The target is a bacterial Pleckstrin homology domain-containing protein from Bacillales.

Target sequence: MKQIAVQPYYKIEREITGREQKYLTDEREMVLYEDRLITHRREFPLCDIFDMSYRKLGAGEGLFYLHTSKGVFSYTIRKDPTRFIRAFKENGPKRQQTGTYRY

Starting nanobody binder, numbered sequentially along the chain: EVQLLESGGGEVQPGGSLRLSCAASGFTVSNYWMSWYRQAPGKQREWVSTIDTSGDTTYAESVKGRFTISRDNAKNTLYLQMSSLRAEDTAVYYCARLDLIPDDEPVYNPTVWGQGTLVTVKP

Predicted starting complex, target first:
């Protein structure tokens, strides 16, 4: 399966060891293929993704959202997702854009 | 008690306009992601539009440019302004509150639903 685009994202995890708390960054990628998008935890057929959106936060961080038939998934990112979102939209033959969305 | 009550549905001609309302009680609308869904006869329920806590909006491709989601915080009410209506917009429209399900990869899941309001677009 050919990779079309990759978007890095992160999860901040808190680890408690004895009396200490540590914050660890788990670096992850979501990968766009011709017919699906794969994250660390999940696989989405492209036809189940309605839209992607992004909101910048301060300090070079942002929130990236997948709007899907199963809800809206949220990801913390630092790399501007504009190229990733464009790749998703230009891979349009796999998406149904007529007056009915697939669930 | 948390409740959503849709209103404003009815019959309208093609090209017409209609404004749906969703009155919320038991919670503050602006503190949650809120969405509209619709279900046409014989079809699965489909997503129409979402407004997040920051007021950012997204729309299904089939309704972009014709529908506008909004909220009135003073009235604790969600709205869907529909214009340029078409026969294929005929459906029962539902509002939903999306709750954040914290998880390794979190999701905003529609967990509170209204009873729906019928929109019929007739020739």
């Amino acid at each position: 399966m050919k990779q079309i685009a990759v978007q890095p994202y992160y999860k901040i995890e808190r680890e408690i060891t004895g009396r200490e708390q540590k914050y660890l960054t788990d670096e992850r990628e979501m990968v766009l293929y011709e017919d699906r998008l794969i994250t660390h935890r999940r696989e989405f057929p492209l036809c189940d993704i309605f839209d992607m959106s992004y909101r910048k936060l301060g300090a070079g961080e942002g929130l990236f959202y997948l709007h899907t038939s199963k809800g809206v998934f949220s990801y913390t990112i630092r790399k501007d997702p504009t190229r990733f979102i464009r790749a998703f939209k230009e891979n349009g033959p796999k998406r149904q854009q007529t007056g009915t969305y697939r669930y | 008690e948390v409740q959503l009550l849709e209103s404003g549905g009815g019959e309208v001609q093609p090209g017409g306009s209609l404004r749906l309302s969703c009155a919320a009680s038991g919670f503050t609308v602006s503190n949650y992601w809120m969405s509209w869904y619709r279900q046409a006869p014989g079809k699965q329920r489909e997503w129409v539009s979402t407004i997040d806590t920051s007021g950012d909006t997204t729309y299904a491709e089939s309704v972009k440019g014709r529908f506008t989601i909004s909220r009135d915080n003073a009235k604790n009410t969600l709205y869907l302004q529909m214009s340029s209506l078409r026969a294929e917009d005929t459906a029962v429209y539902y509002c939903a509150r999306l709750d954040l399900i914290p998880d390794d990869e979190p999701v905003y899941n529609p967990t509170v639903w209204g009873q729906g309001t019928l929109v019929t677009v007739k020739p």

All structures and effects on binding described here are computed predictions, not measurements.

## Mutant 1

What happens if the binder changes aspartate 56 to threonine and proline 106 to alanine? Predicted affinity decreases, so the starting design remains the running best. Thr56 gains a hydrogen bond to target Arg55, and Ala106 keeps the backbone hydrogen bond with target Ser74. Losing proline's rigidity in the CDR3 loop may be the cost, but neither substitution is tested alone.

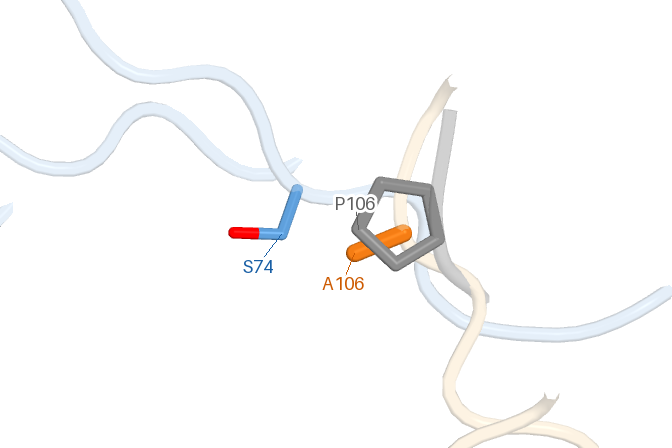
Proline 106 to alanine beside target Ser74, with the old side chain gray, the new one orange and target residues blue. These views use one predicted model apiece and draw its polar contacts as dashes; the text counts only contacts that most of the models share.

## Mutant 2

How does glutamate 105 to asparagine, in CDR3, fare? The predicted effect is strongly negative. Glu105 forms a salt bridge with target Arg28 and hydrogen bonds with target Tyr9 and Thr39. The mutant cannot be reliably placed on the target, which suggests that a shorter, neutral amide fails to sustain this network.

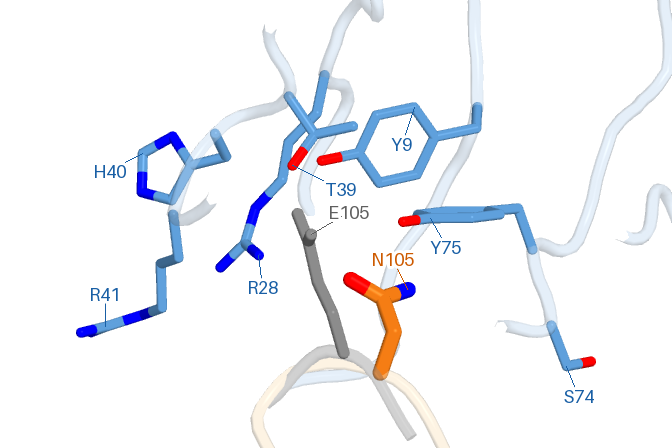
Glutamate 105 to asparagine among target Tyr9, Arg28, Thr39 and Tyr75.

## Mutant 3

What about valine 107 to glutamate, further along CDR3? This is expected to reduce affinity. Val107 rests against target Gly71 and Phe73, whereas Glu107 keeps only Phe73. A carboxylate probably pays a price for shedding water beside that aromatic ring.

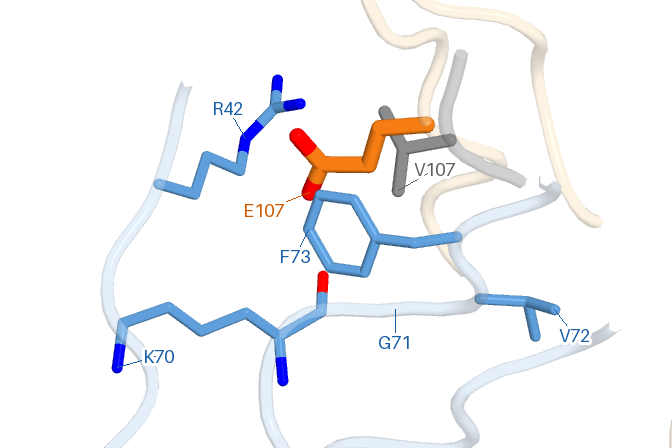
Valine 107 to glutamate near target Gly71, Val72 and Phe73.

## Mutant 4

What comes of pairing aspartate 103 to tryptophan with tyrosine 108 to phenylalanine? Predicted binding is essentially unchanged, and neither CDR3 substitution is kept. Trp103 lies against target Arg42, replacing a salt bridge. Phe108 loses its packing with target Val72 but retains their backbone hydrogen bond. Both may be tolerated, or their effects may cancel.

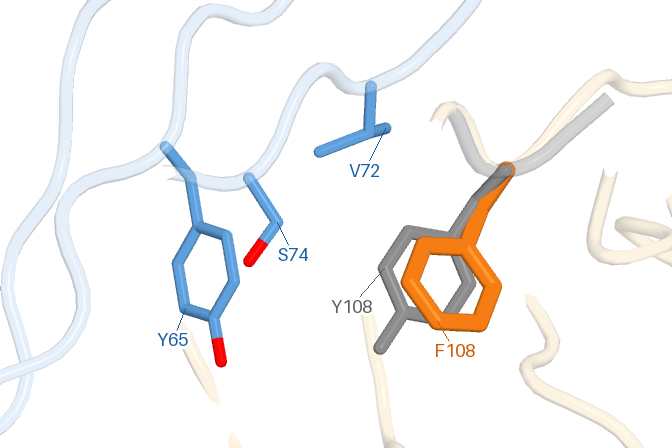
Tyrosine 108 to phenylalanine with target Tyr65, Val72 and Ser74.

## Mutant 5

And if tyrosine 108 to phenylalanine accompanies glutamate 105 to histidine? Predicted binding is reduced. His105 touches target Tyr75 but makes none of glutamate's polar links. Phe108 behaves as in the previous mutant, so position 105 is the likelier cause.

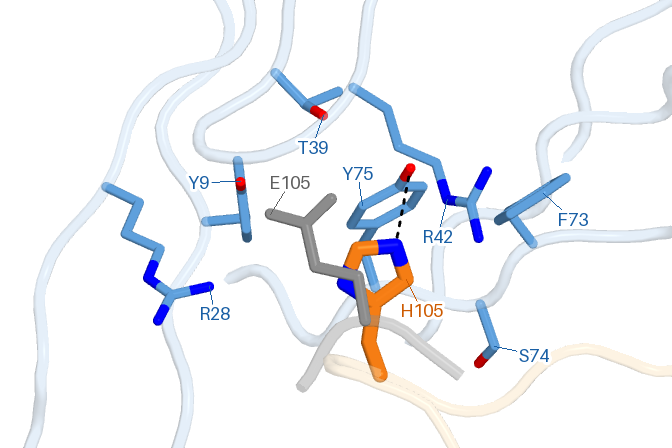
Glutamate 105 to histidine among target Tyr9, Arg28, Thr39 and Tyr75.

## Mutant 6

What does threonine 58 to histidine do in CDR2? Predicted affinity increases, making this the running best. His58 preserves threonine's contact with target His67 and adds a hydrogen bond to target Ser53. The larger ring plausibly reaches a polar partner that threonine cannot.

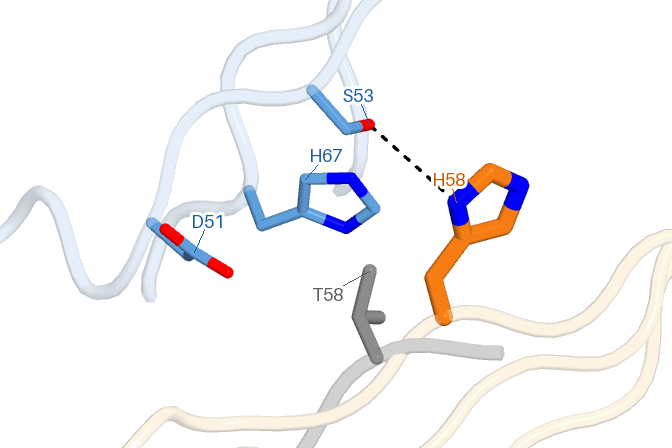
Threonine 58 to histidine beside target Asp51, Ser53 and His67.

## Mutant 7

With His58 in place, what follows from aspartate 56 to asparagine plus proline 110 to isoleucine? The predicted effect is neutral, and the pair is set aside. In the running best, Asp56 forms a salt bridge with target Arg55, which Asn56 merely touches. Ile110 fits against target Lys70 and Gly71, which proline only grazes, and adds a backbone hydrogen bond with Lys70. The gain may offset the loss.

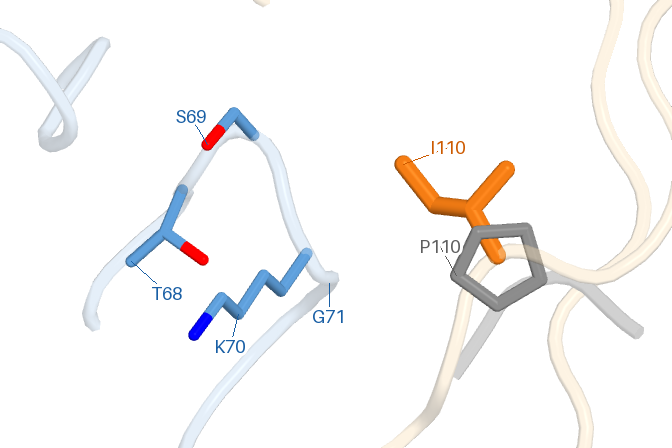
Proline 110 to isoleucine near target Lys70 and Gly71.

## Mutant 8

How does the binder respond to valine 107 to glycine? Predicted affinity decreases sharply. Without a side chain, position 107 loses its hold on target Gly71 and Phe73, and binder Pro106 loses its backbone hydrogen bond with target Ser74. Valine probably both covers the surface and keeps this stretch extended alongside the target strand.

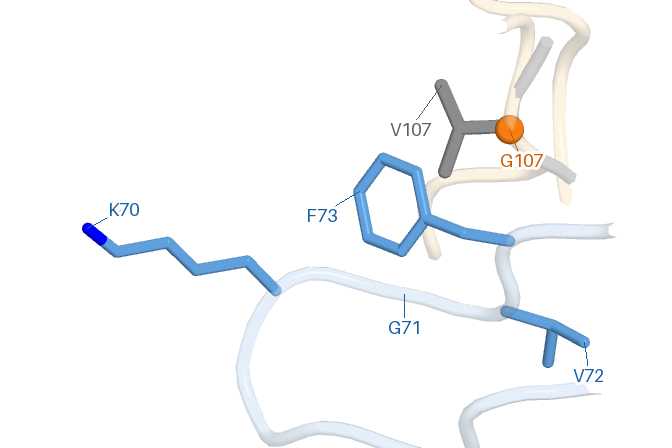
Valine 107 to glycine near target Gly71, Val72 and Phe73.

## Mutant 9

Next door, what is the effect of proline 106 to lysine? It is expected to reduce affinity greatly. The backbone hydrogen bond with target Ser74 survives, although binder Glu105 loses one to the backbone of target Arg41. The contacts do little to explain so large a drop; proline's ring may be holding the loop in shape.

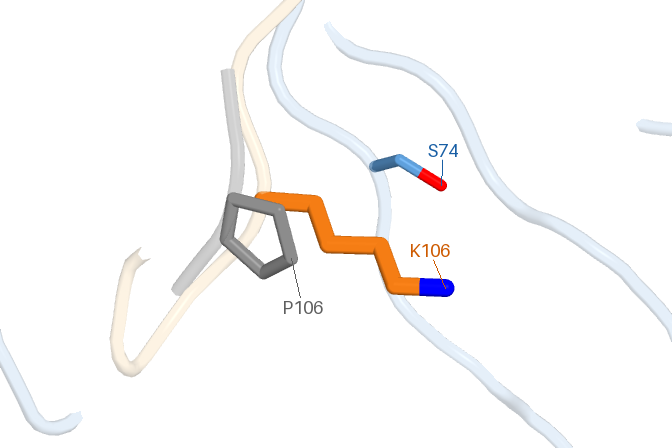
Proline 106 to lysine beside target Ser74.

## Mutant 10

What if CDR3 takes aspartate 104 to proline and threonine 111 to isoleucine? Predicted binding is greatly reduced, and no dependable arrangement of the complex emerges. Asp104 forms salt bridges with target Arg28 and Arg41, while Thr111 has no lasting partner. Suspicion therefore falls on Pro104, which removes the charge and constrains the backbone.

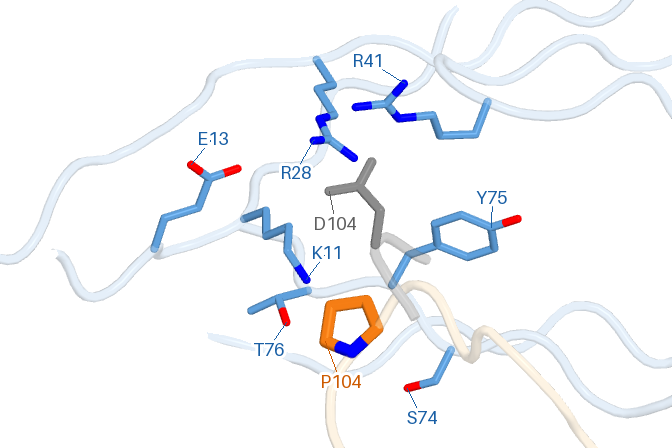
Aspartate 104 to proline, overlaid on the earlier pose, with target Lys11, Glu13, Arg28 and Arg41.

## Mutant 11

How do glutamate 105 to aspartate and asparagine 109 to isoleucine work together? They are expected to enhance affinity, and both join the running best. The binder shifts on the target. Asp105 gives up target Tyr9, Arg28 and Arg41, but hydrogen-bonds to target Thr39 and Tyr75 and nestles against Arg42 and Phe73. Position 109 only brushes target Lys70 and Gly71 either way. The shorter acid may suit this site, though its contribution is not isolated.

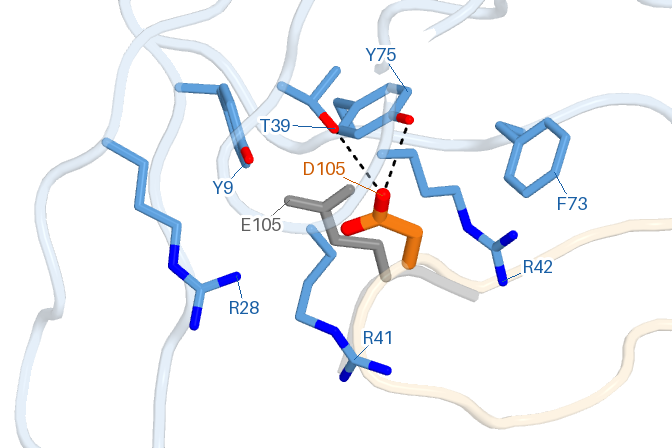
Glutamate 105 to aspartate among target Thr39, Arg42, Phe73 and Tyr75.

## Mutant 12

Where do aspartate 104 to arginine and valine 107 to threonine lead? The predicted effect is negative. Arg104 forfeits the salt bridges with target Arg28 and Arg41 and puts positive charge beside the latter, while binder Asp105 loses its hydrogen bonds. Thr107 retains valine's contacts, so charge reversal is the more likely explanation.

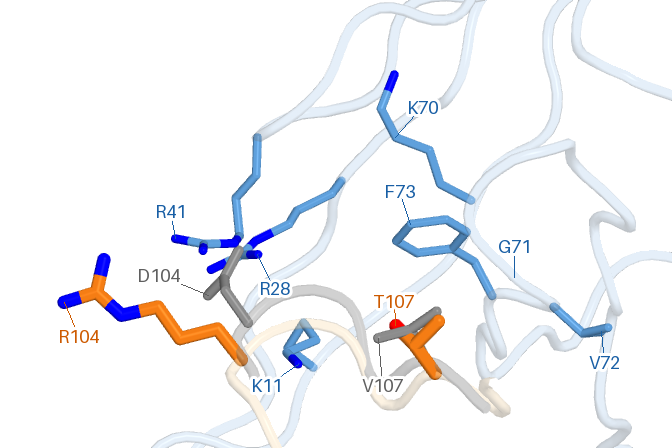
Aspartate 104 to arginine and valine 107 to threonine with target Arg28, Arg41, Gly71 and Phe73.

## Mutant 13

What results from serine 54 to glycine together with aspartate 103 to glycine? Predicted binding is improved, and this becomes the running best. Position 54 surrenders a hydrogen bond to target Arg55. Position 103 trades its salt bridge with target Arg42 for a backbone hydrogen bond to target Lys11, and binder Val107 now also meets target Val72. Glycine's backbone freedom may let either loop settle more comfortably.

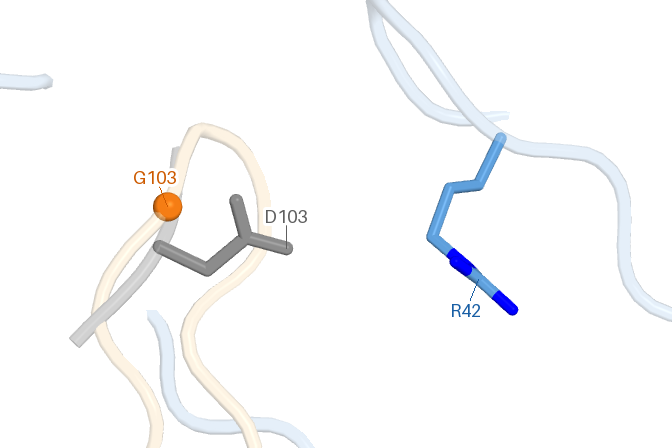
Aspartate 103 to glycine beside target Arg42.

## Mutant 14

What about tryptophan 33 to isoleucine, in CDR1, with aspartate 104 to glutamine? Predicted affinity decreases. Trp33 lies against target Tyr65 and Val72, whereas Ile33 makes no consistent contact. Gln104 hydrogen-bonds to target Glu13 and Arg28 but cannot form salt bridges. Lost aromatic surface, lost charge or both could be responsible.

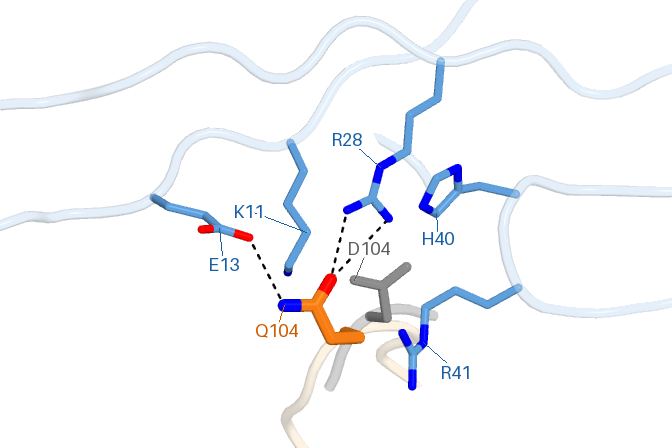
Aspartate 104 to glutamine among target Lys11, Glu13, Arg28 and Arg41.

## Mutant 15

How does tryptophan 33 to alanine combine with aspartate 105 to glutamate? The pair is expected to reduce affinity substantially. Ala33 loses contact with target Tyr65 and Val72, and binder Asp56 loses its salt bridge with target Arg55. Glu105 regains target Tyr9 and Arg28 but drops the hydrogen bond to Tyr75. Removing the large indole probably matters, although the longer acid may contribute.

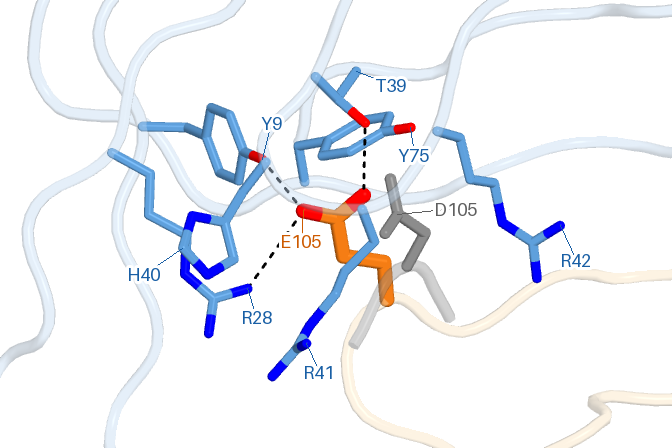
Aspartate 105 to glutamate among target Tyr9, Arg28, Thr39 and Tyr75.

## Mutant 16

In CDR2, what do aspartate 52 to tryptophan and histidine 58 to glutamine bring? The predicted effect is strongly negative. Trp52 exchanges the salt bridge with target Arg55 for packing and a hydrogen bond with target Tyr65. Position 58 leaves target Asp51 and His67 for Ser53 and the Tyr54 backbone. The binder moves, and its Trp33 parts from target Val72. The new contacts apparently cannot replace the old ones.

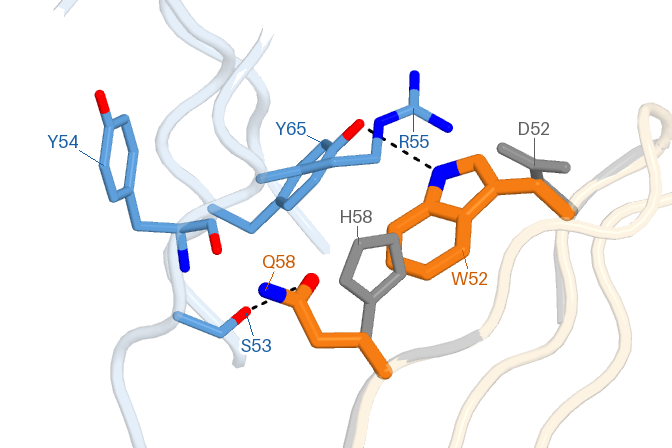
Aspartate 52 to tryptophan and histidine 58 to glutamine near target Ser53, Tyr54, Arg55 and Tyr65, with the old binder overlaid on the new pose.

## Mutant 17

What happens with aspartate 56 to glutamate and tyrosine 108 to methionine? Predicted affinity stays about level, and the running best stands. Glu56 keeps its charge yet loses the salt bridge with target Arg55. Met108 preserves the packing and backbone hydrogen bond with target Val72 and also reaches target Tyr65, suggesting that a long nonpolar side chain can stand in for the ring.

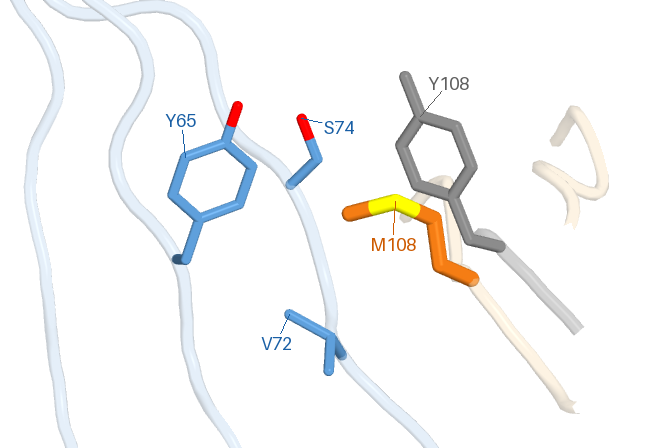
Tyrosine 108 to methionine with target Tyr65, Val72 and Ser74.

## Mutant 18

And tyrosine 108 to valine on its own? Predicted binding is reduced. The backbone hydrogen bond with target Val72 remains, but the packing there disappears, as does the salt bridge from binder Asp56 to target Arg55. Valine may be too small. Lost packing alone is an incomplete explanation, since Phe108 also loses it in the neutral mutant 4.

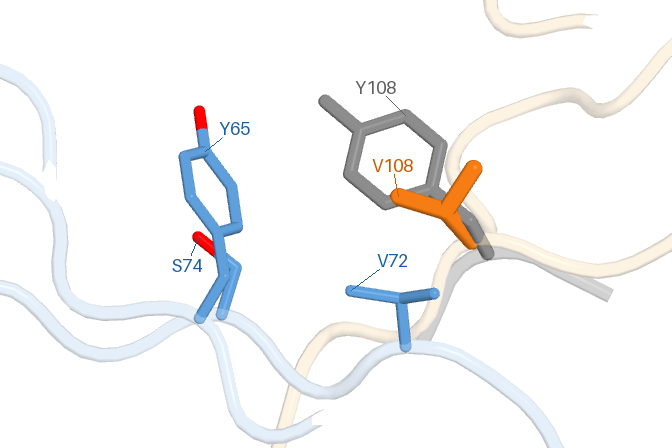
Tyrosine 108 to valine with target Tyr65, Val72 and Ser74.

## Mutant 19

How do aspartate 52 to leucine and aspartate 56 to isoleucine fare? Predicted affinity decreases steeply. Both positions lose their salt bridges with target Arg55; Leu52 leans on target Tyr65, and Ile56 finds no stable partner. The binder repositions, and its Asp105 loses hydrogen bonds to target Thr39 and Tyr75. Charge pairing in CDR2 may thus help orient the whole interface.

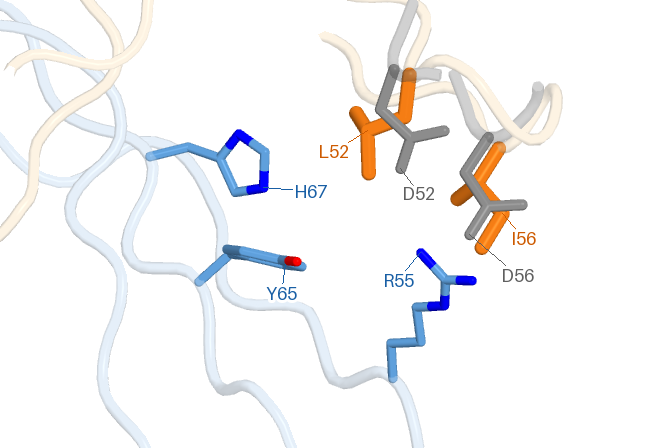
Aspartate 52 to leucine and aspartate 56 to isoleucine near target Arg55, Tyr65 and His67.

## What the predictions favor

Mutant 13 is the best design overall, with a confidently modelled interface and much better predicted binding than the start. It carries threonine 58 to histidine, glutamate 105 to aspartate, asparagine 109 to isoleucine, serine 54 to glycine and aspartate 103 to glycine.

Its sequence: EVQLLESGGGEVQPGGSLRLSCAASGFTVSNYWMSWYRQAPGKQREWVSTIDTGGDTHYAESVKGRFTISRDNAKNTLYLQMSSLRAEDTAVYYCARLDLIPGDDPVYIPTVWGQGTLVTVKP

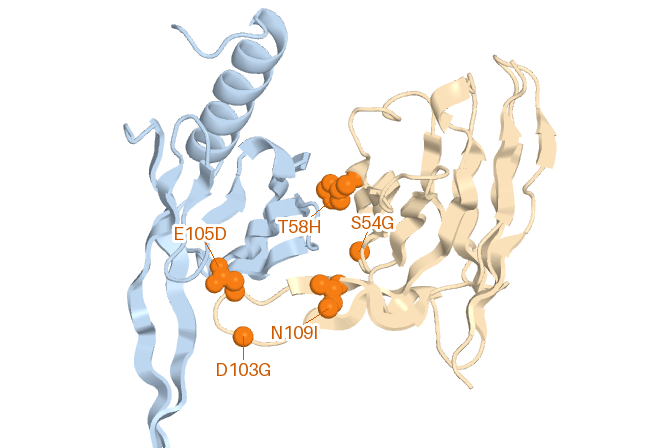
The final complex, with the target pale blue, the binder pale orange and side chains that differ from the start as orange spheres.

The predictions favor a CDR3 that combines acidic side chains with backbone pairing along the target strand from Val72 to Ser74. Binder Asp104 faces target Arg28 and Arg41, and an acid at 105, aspartate in the best design, engages target Thr39 and Tyr75. The loop does best with proline at 106, a compact nonpolar residue such as valine at 107, and a large side chain such as tyrosine or methionine at 108. Position 103 appears not to need a charge.

Elsewhere, they favor binder Trp33 against target Tyr65 and Val72, binder His58 against target His67, and acidic partners for target Arg55, with binder Asp52 seemingly less dispensable than Asp56.

The substitutions to avoid are those that remove the negative charge at 52, 104 or 105, replace Pro106, put glycine or glutamate at 107, or markedly shrink 33 or 108. The evidence for 33, 52 and 104 comes only from paired substitutions, so those preferences are less certain.